Engineer: The target is a putative transcriptional regulator from Lachnospiraceae, with this sequence: MAAIQYAFAPEMTGDEIKTVRKMVNMTQQEFADFCNVSRKTVEHWESGKVNVTGPIVVLLRLVTEDTGIPKQYEVPPQTTPLRILYMYKKDLCTVIDVDDREETVKIKNYTDNNQFRAFGVITEPTYKDYQDFLEERCFPRTRDKMKIQLEALDLPFYDPMLIVEKTQGRMAEDFFWLDIKRKDRQDTNL

The starting minibinder is: MSVRELARKILEQIVKKYGIDDEELEEAFENAKSEEQLKMVVSYGFRIARRVEREARRAKEAQ

Modelled complex:
Amino acid sequence: MAAIQYAFAPEMTGDEIKTVRKMVNMTQQEFADFCNVSRKTVEHWESGKVNVTGPIVVLLRLVTEDTGIPKQYEVPPQTTPLRILYMYKKDLCTVIDVDDREETVKIKNYTDNNQFRAFGVITEPTYKDYQDFLEERCFPRTRDKMKIQLEALDLPFYDPMLIVEKTQGRMAEDFFWLDIKRKDRQDTNL
Amino acid sequence: MSVRELARKILEQIVKKYGIDDEELEEAFENAKSEEQLKMVVSYGFRIARRVEREARRAKEAQ
Repeated sequence: MAAIQYAFAPEMTGDEIKTVRKMVNMTQQEFADFCNVSRKTVEHWESGKVNVTGPIVVLLRLVTEDTGIPKQYEVPPQTTPLRILYMYKKDLCTVIDVDDREETVKIKNYTDNNQFRAFGVITEPTYKDYQDFLEERCFPRTRDKMKIQLEALDLPFYDPMLIVEKTQGRMAEDFFWLDIKRKDRQDTNL
Repeated sequence: MSVRELARKILEQIVKKYGIDDEELEEAFENAKSEEQLKMVVSYGFRIARRVEREARRAKEAQ
């Protein structure tokens, strides 16, 4: 037996892995998605033909100690007509769910660093906070440059949503951007 | 009838029905250069109309 350097066994059996999956209440496909592997890999693990080693064992032992981890990082299905993913490079920082007709907004943050959250320390933003946030991701309403910038985007007026749909809210001074998801389309024919 | 003429008629109906006096809407229509831009302006007009209806409904509920 190798020398013990950490208080965990360095391997998991197929039965132990299945137990973790049951503890977090997942199907094999959901568990594969969480672990970032194929469903066939999960089936092979749980078959018990060989014990599993490597980084996945560390992940699963930490999940055993805090079974809330998968829920903490879960992105729930979109239930509002508009969802905006506030991104930093490839990292999702805040999910913003919007209903413009009811003027409601709800968010979920995926970082504890307030500088990376779309609304900072505010966890229950108002619809006005959301409107201000959109405008903060746009070029400013300055008279000197507005016409030139609107013409460059092929827009007939200043509208933060129309602007960010074309720019993704990208600005030269940072790496934040908006991934905009519309669930329903309104009729646009004249 | 042209797309611009159609858009103008739709916007005139919206303005009249909801009593809209919005300089930005008028300027947007005058600045629109394409069919796509005219659709955006019409959609803006409908958005103003929905806001007017919501404000009227909320004023009733607050009485």

Analyst: Every structure and every effect on binding here comes from a computational prediction, not a measurement.

Engineer: Does the binder variant V41M show enhanced affinity over the starting design?

Analyst: No, predicted affinity is diminished. V41, in the binder's third helix, rests against target P156 and F157. With methionine, the complex cannot be modelled reliably, perhaps because the longer chain does not fit there.

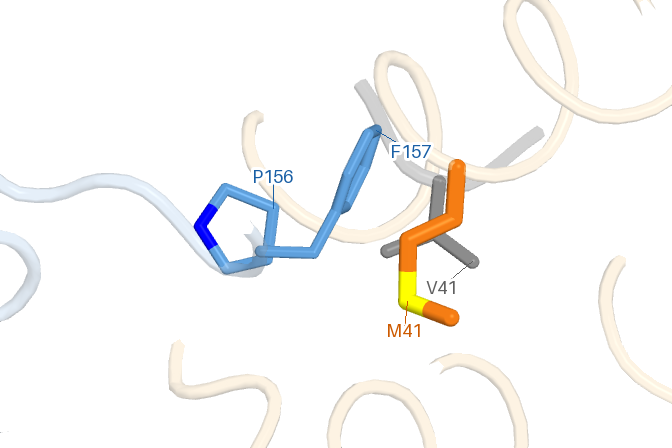
V41M beside target P156 and F157, with the old side chain in gray, the new one in orange and target residues in blue. Only one of the repeated predictions is pictured each time, with dashes for its possible hydrogen bonds; a bond that most other predictions lack is treated as absent in the text.

Engineer: Could R58K cost the binder some of its grip?

Analyst: No, the modelled grip stays about as before. R58, late in helix 3, forms a salt bridge with target E103, while lysine finds no lasting partner. That bridge seems dispensable, and the starting design remains the parent.

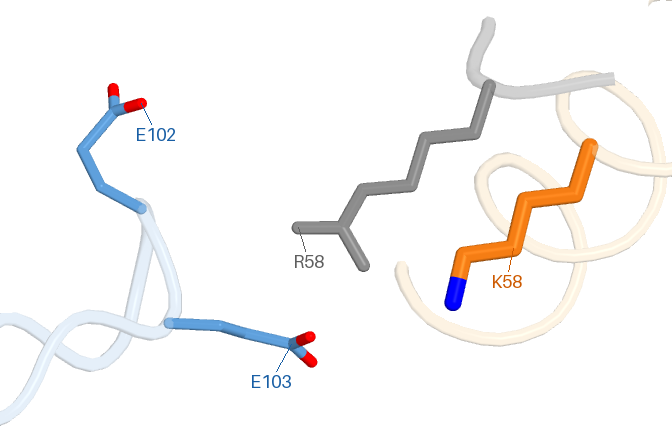
R58K with target E102 and E103.

Engineer: In what direction, if any, would R54L move binding?

Analyst: Upward, in the prediction. R54 in helix 3 lies against target E103 and forms a salt bridge with it. Leucine gives up the bridge but touches both E102 and E103, presumably along their nonpolar carbons.

Nearby binder arginines also gain contacts, which may contribute: R50 leans on target R101, R57 pairs with target E102, and R58 hydrogen bonds to that glutamate's backbone. This variant becomes the parent.

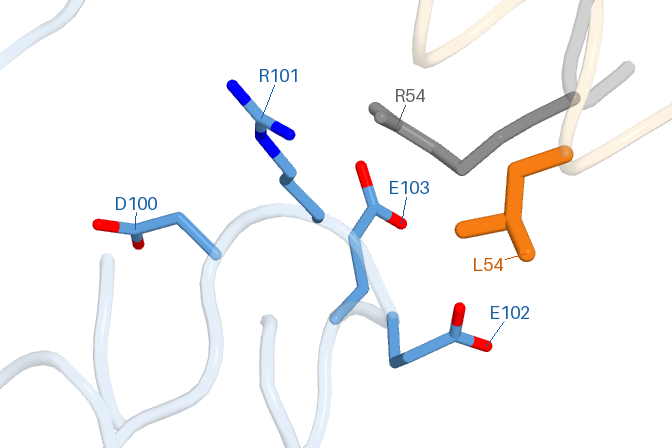
R54L with target D100, R101, E102 and E103.

Engineer: Suppose I say Y44T would impair recognition of the target. True?

Analyst: True, predicted recognition is severely impaired. Y44 in helix 3 sits against target F157, and the threonine variant has no dependable bound structure. A short, polar side chain probably cannot cover that ring.

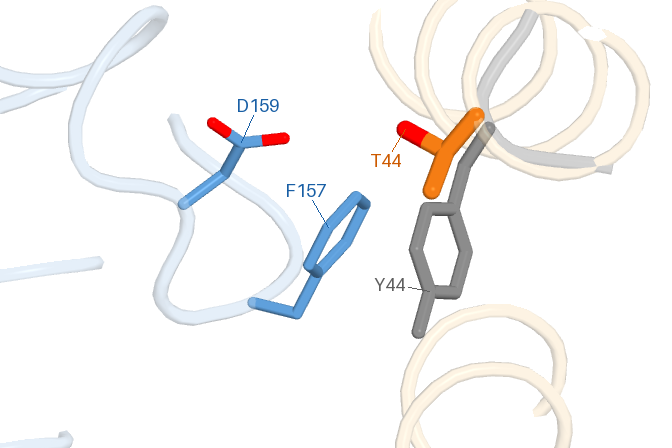
Y44T with target F157 and D159.

Engineer: In which direction does Q37S push binding?

Analyst: Sharply downward, as computed. Q37, early in helix 3, hydrogen bonds to target D154 and touches P156. With serine, the binder's placement is uncertain. Serine can form hydrogen bonds too, but may be too short to reach these partners.

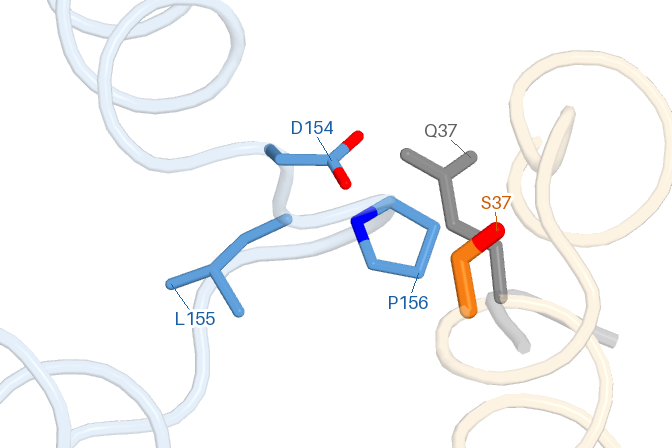
Q37S with target D154, L155 and P156.

Engineer: Does E24D enhance affinity over the parent?

Analyst: No, expected affinity is comparable. E24 in helix 2 only grazes target R141, and the shorter aspartate makes no consistent contact, so there appears to be little to lose. The parent keeps glutamate.

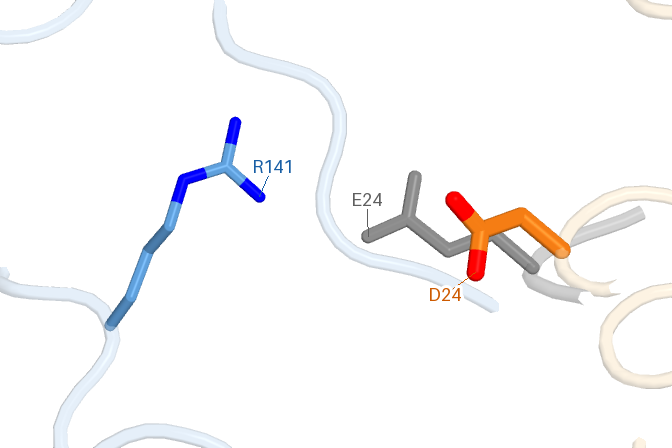
E24D with target R141.

Engineer: Could Q37H loosen the binder's grip?

Analyst: No, the predicted grip tightens. Histidine preserves glutamine's hydrogen bond to target D154 and its contact with P156. Compared with the parent, it adds packing against D154 and a hydrogen bond to that residue's backbone. A flat, polar ring plausibly suits this loop by offering both at once. Q37H is carried forward.

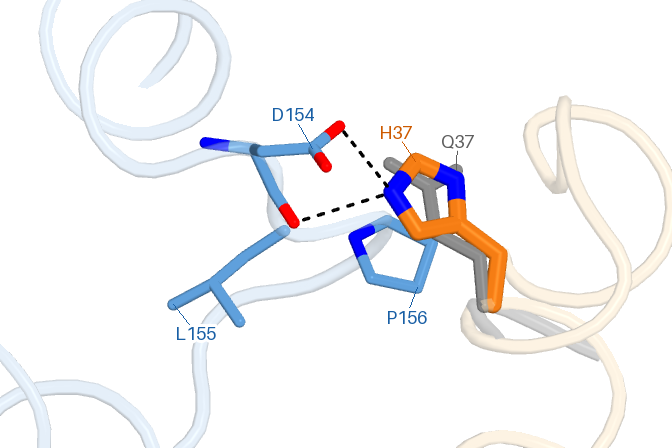
Q37H with target D154, L155 and P156.

Engineer: Which way, if at all, would R50K move binding?

Analyst: Downward, according to the prediction. R50 in helix 3 lies against target R101 despite their shared positive charge, whereas lysine holds no stable contact. Arginines can stack their flat guanidinium groups, which may be why keeping the charge alone falls short.

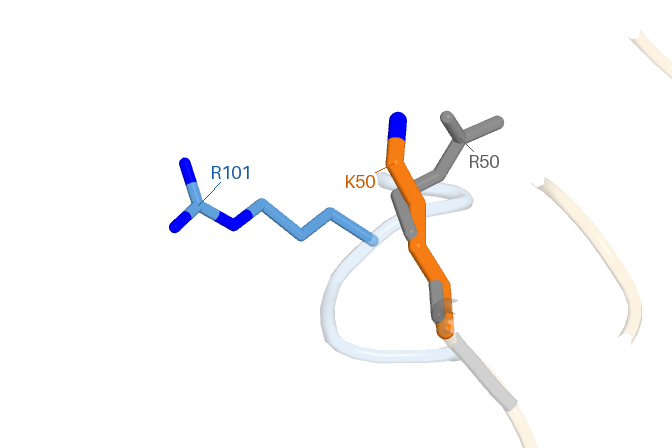
R50K with target R101.

Engineer: Is it true that R57Y would impair recognition?

Analyst: True, modelled recognition is impaired. R57 in helix 3 forms a salt bridge with target E102, and tyrosine has no lasting contact. However, binder R50 picks up a bridge to E102 and a hydrogen bond to the target's R101 backbone, and binder I10 meets target L190. These mixed changes don't clearly explain the decline.

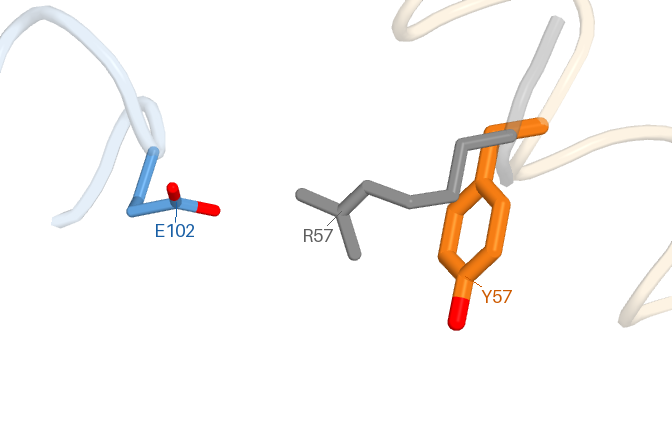
R57Y with target E102.

Engineer: Where does S43D push binding?

Analyst: Computed binding goes up. S43, in helix 3, merely brushes target T188. Aspartate hydrogen bonds to it, and binder V3 gains contact with target L190. A firmer hold on the target's tail apparently outweighs placing a negative charge near its D187. S43D joins the parent.

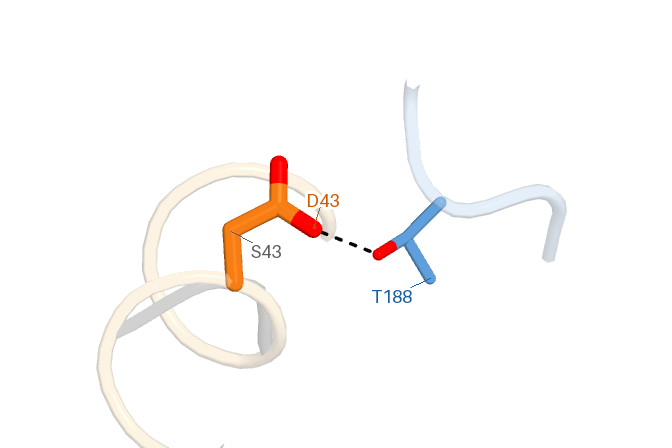
S43D with target T188.

Engineer: Does the Y44L variant have higher affinity than this parent?

Analyst: No, predicted affinity is comparable. Leucine meets target F157 as tyrosine does, and binder M40 now touches that ring too. Binder E24 loses a salt bridge with target R141, while binder D43 is no longer close to target D187. Taken with Y44T, this suggests position 44 needs hydrophobic bulk, aromatic or not. Tyrosine stays.

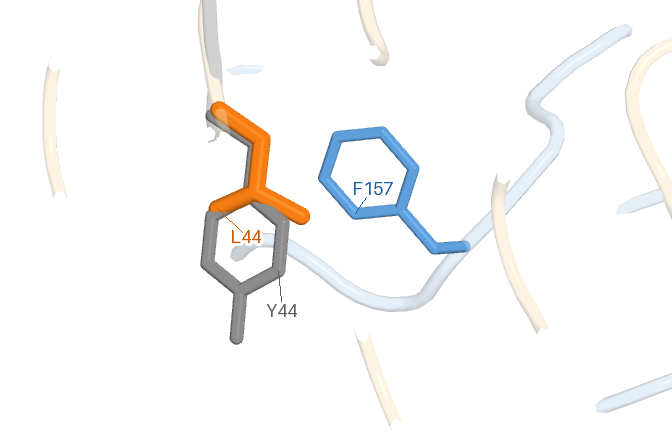
Y44L with target F157.

Engineer: Could R57D cost the binder some grip?

Analyst: No, the expected grip is about the same. The bridge from position 57 to target E102 disappears, and aspartate finds no steady partner. Binder L54 also loses its packing against E102, and binder R58 its hydrogen bond to that backbone.

In possible compensation, binder R50 bonds to target E102 and the R101 backbone, while R58 pairs with target E103. The substitution is not kept.

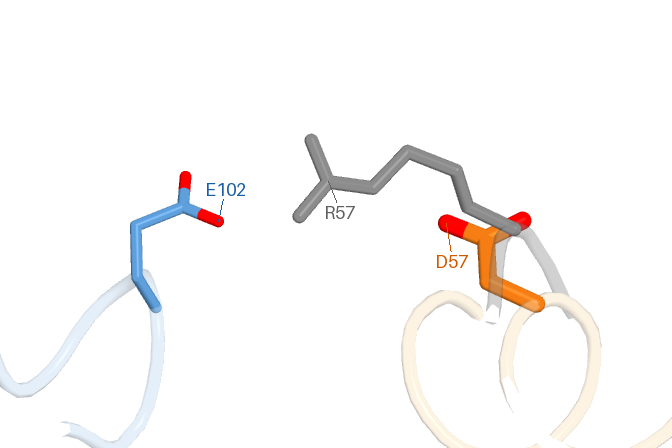
R57D with target E102.

Engineer: In what direction, if any, would R57K move binding?

Analyst: None; predicted binding stays put, and the parent is unchanged. Lysine keeps the charge but not the bridge to target E102, and binder R50 and R58 gain the same contacts as with aspartate. That bridge looks replaceable, so its loss alone is unlikely to explain the tyrosine result.

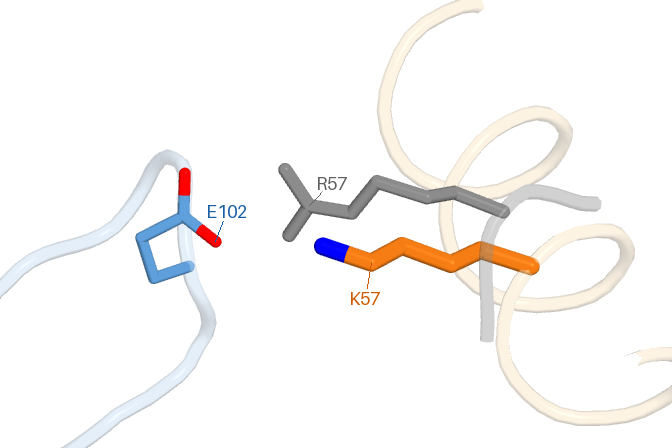
R57K with target E102.

Engineer: R47Y would impair recognition: true or not?

Analyst: True, and the computed loss is large. R47 in helix 3 forms a salt bridge with target D159, while tyrosine instead hydrogen bonds to target Q131. Binder L54 also leaves target E102, though binder R58 gains a bridge to E103. The new bonds seem a poor exchange for the charge pair at D159.

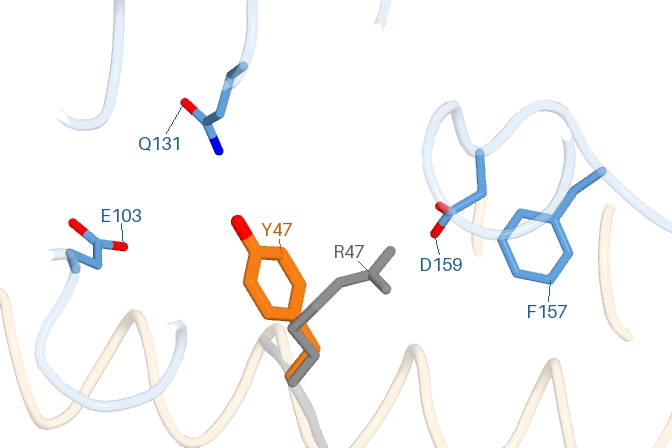
R47Y with target E103, Q131, F157 and D159.

Engineer: In which direction does L6K push binding?

Analyst: Nowhere; modelled binding holds about level. L6 in helix 1 rests on target L190, which lysine only skims, and binder D43 is no longer near the like-charged target D187. The leucine contact appears to be minor. The parent retains L6.

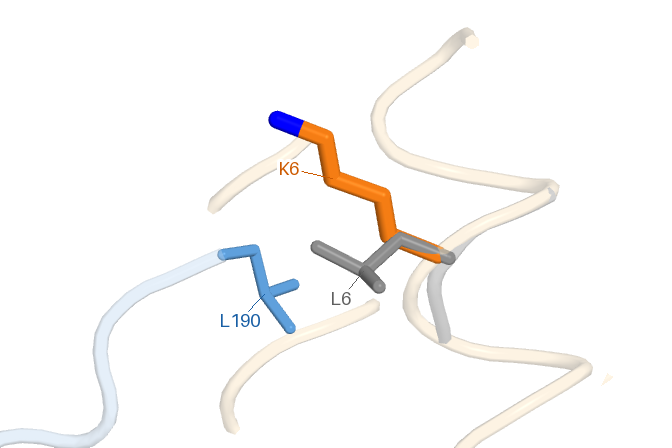
L6K with target L190.

Engineer: Does the L54P variant show enhanced affinity?

Analyst: No, predicted affinity is greatly diminished. Proline loses leucine's contacts with target E102 and E103. Binder R57's bridge to E102 and R58's hydrogen bond to the E102 backbone go as well. Proline lacks the amide hydrogen a helix relies on, so it probably distorts this stretch.

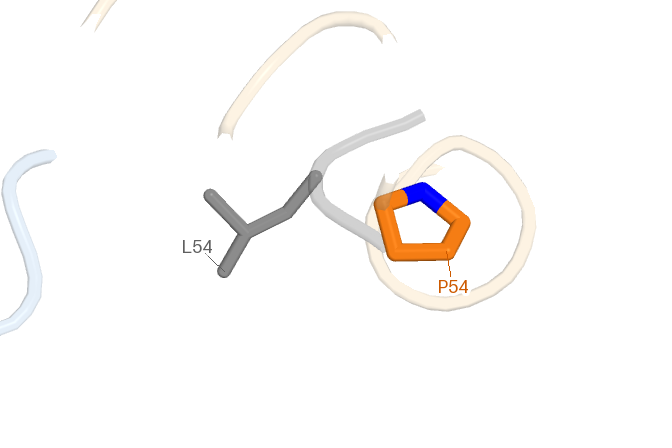
L54P, with the old binder laid onto the new pose and no target residue close enough to draw.

Engineer: Could D43Y weaken the grip on the target?

Analyst: Yes, the modelled grip loosens greatly. Aspartate's hydrogen bond to target T188 is gone, and tyrosine makes no stable contact. Binder V3 also parts from target L190, and binder V42 from T188. The bulky ring may displace the target's tail.

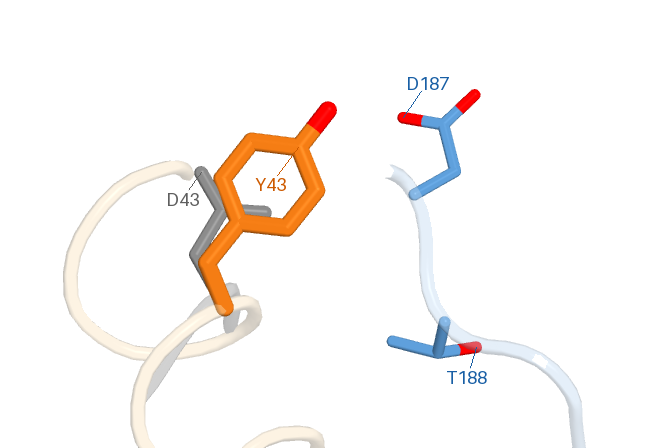
D43Y with target D187 and T188.

Engineer: Which design comes out best overall?

Analyst: Q37H/S43D/R54L, which is predicted to bind far better than the starting design and has a confidently modelled interface. Its sequence is: MSVRELARKILEQIVKKYGIDDEELEEAFENAKSEEHLKMVVDYGFRIARRVELEARRAKEAQ

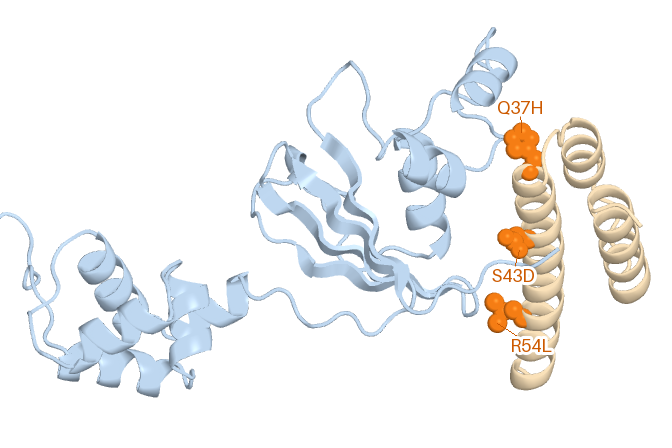
The whole final complex, with the target in pale blue, the binder in pale orange and the Q37H/S43D/R54L side chains as orange spheres.

Engineer: So what does this target want from a binder?

Analyst: The predictions favor an interface carried mainly by helix 3. Against the target loop from D154 to D159, they favor histidine at binder position 37 for hydrogen bonding and packing, compact valine at 41, a sizeable hydrophobic side chain such as tyrosine or leucine at 44, and arginine at 47 to pair with D159.

At the target's tail, they favor aspartate at binder position 43, bonding to T188. Beside target R101 to E103, they favor arginine at binder position 50 and leucine at 54. Binder positions 6, 24 and 58 tolerate the substitutions tried, and 57 accepts either charge.

The changes to avoid in the binder, on these predictions, are shrinking 37 or 44 to a small polar residue, methionine at 41, lysine at 50, proline at 54, and tyrosine at 43, 47 or 57.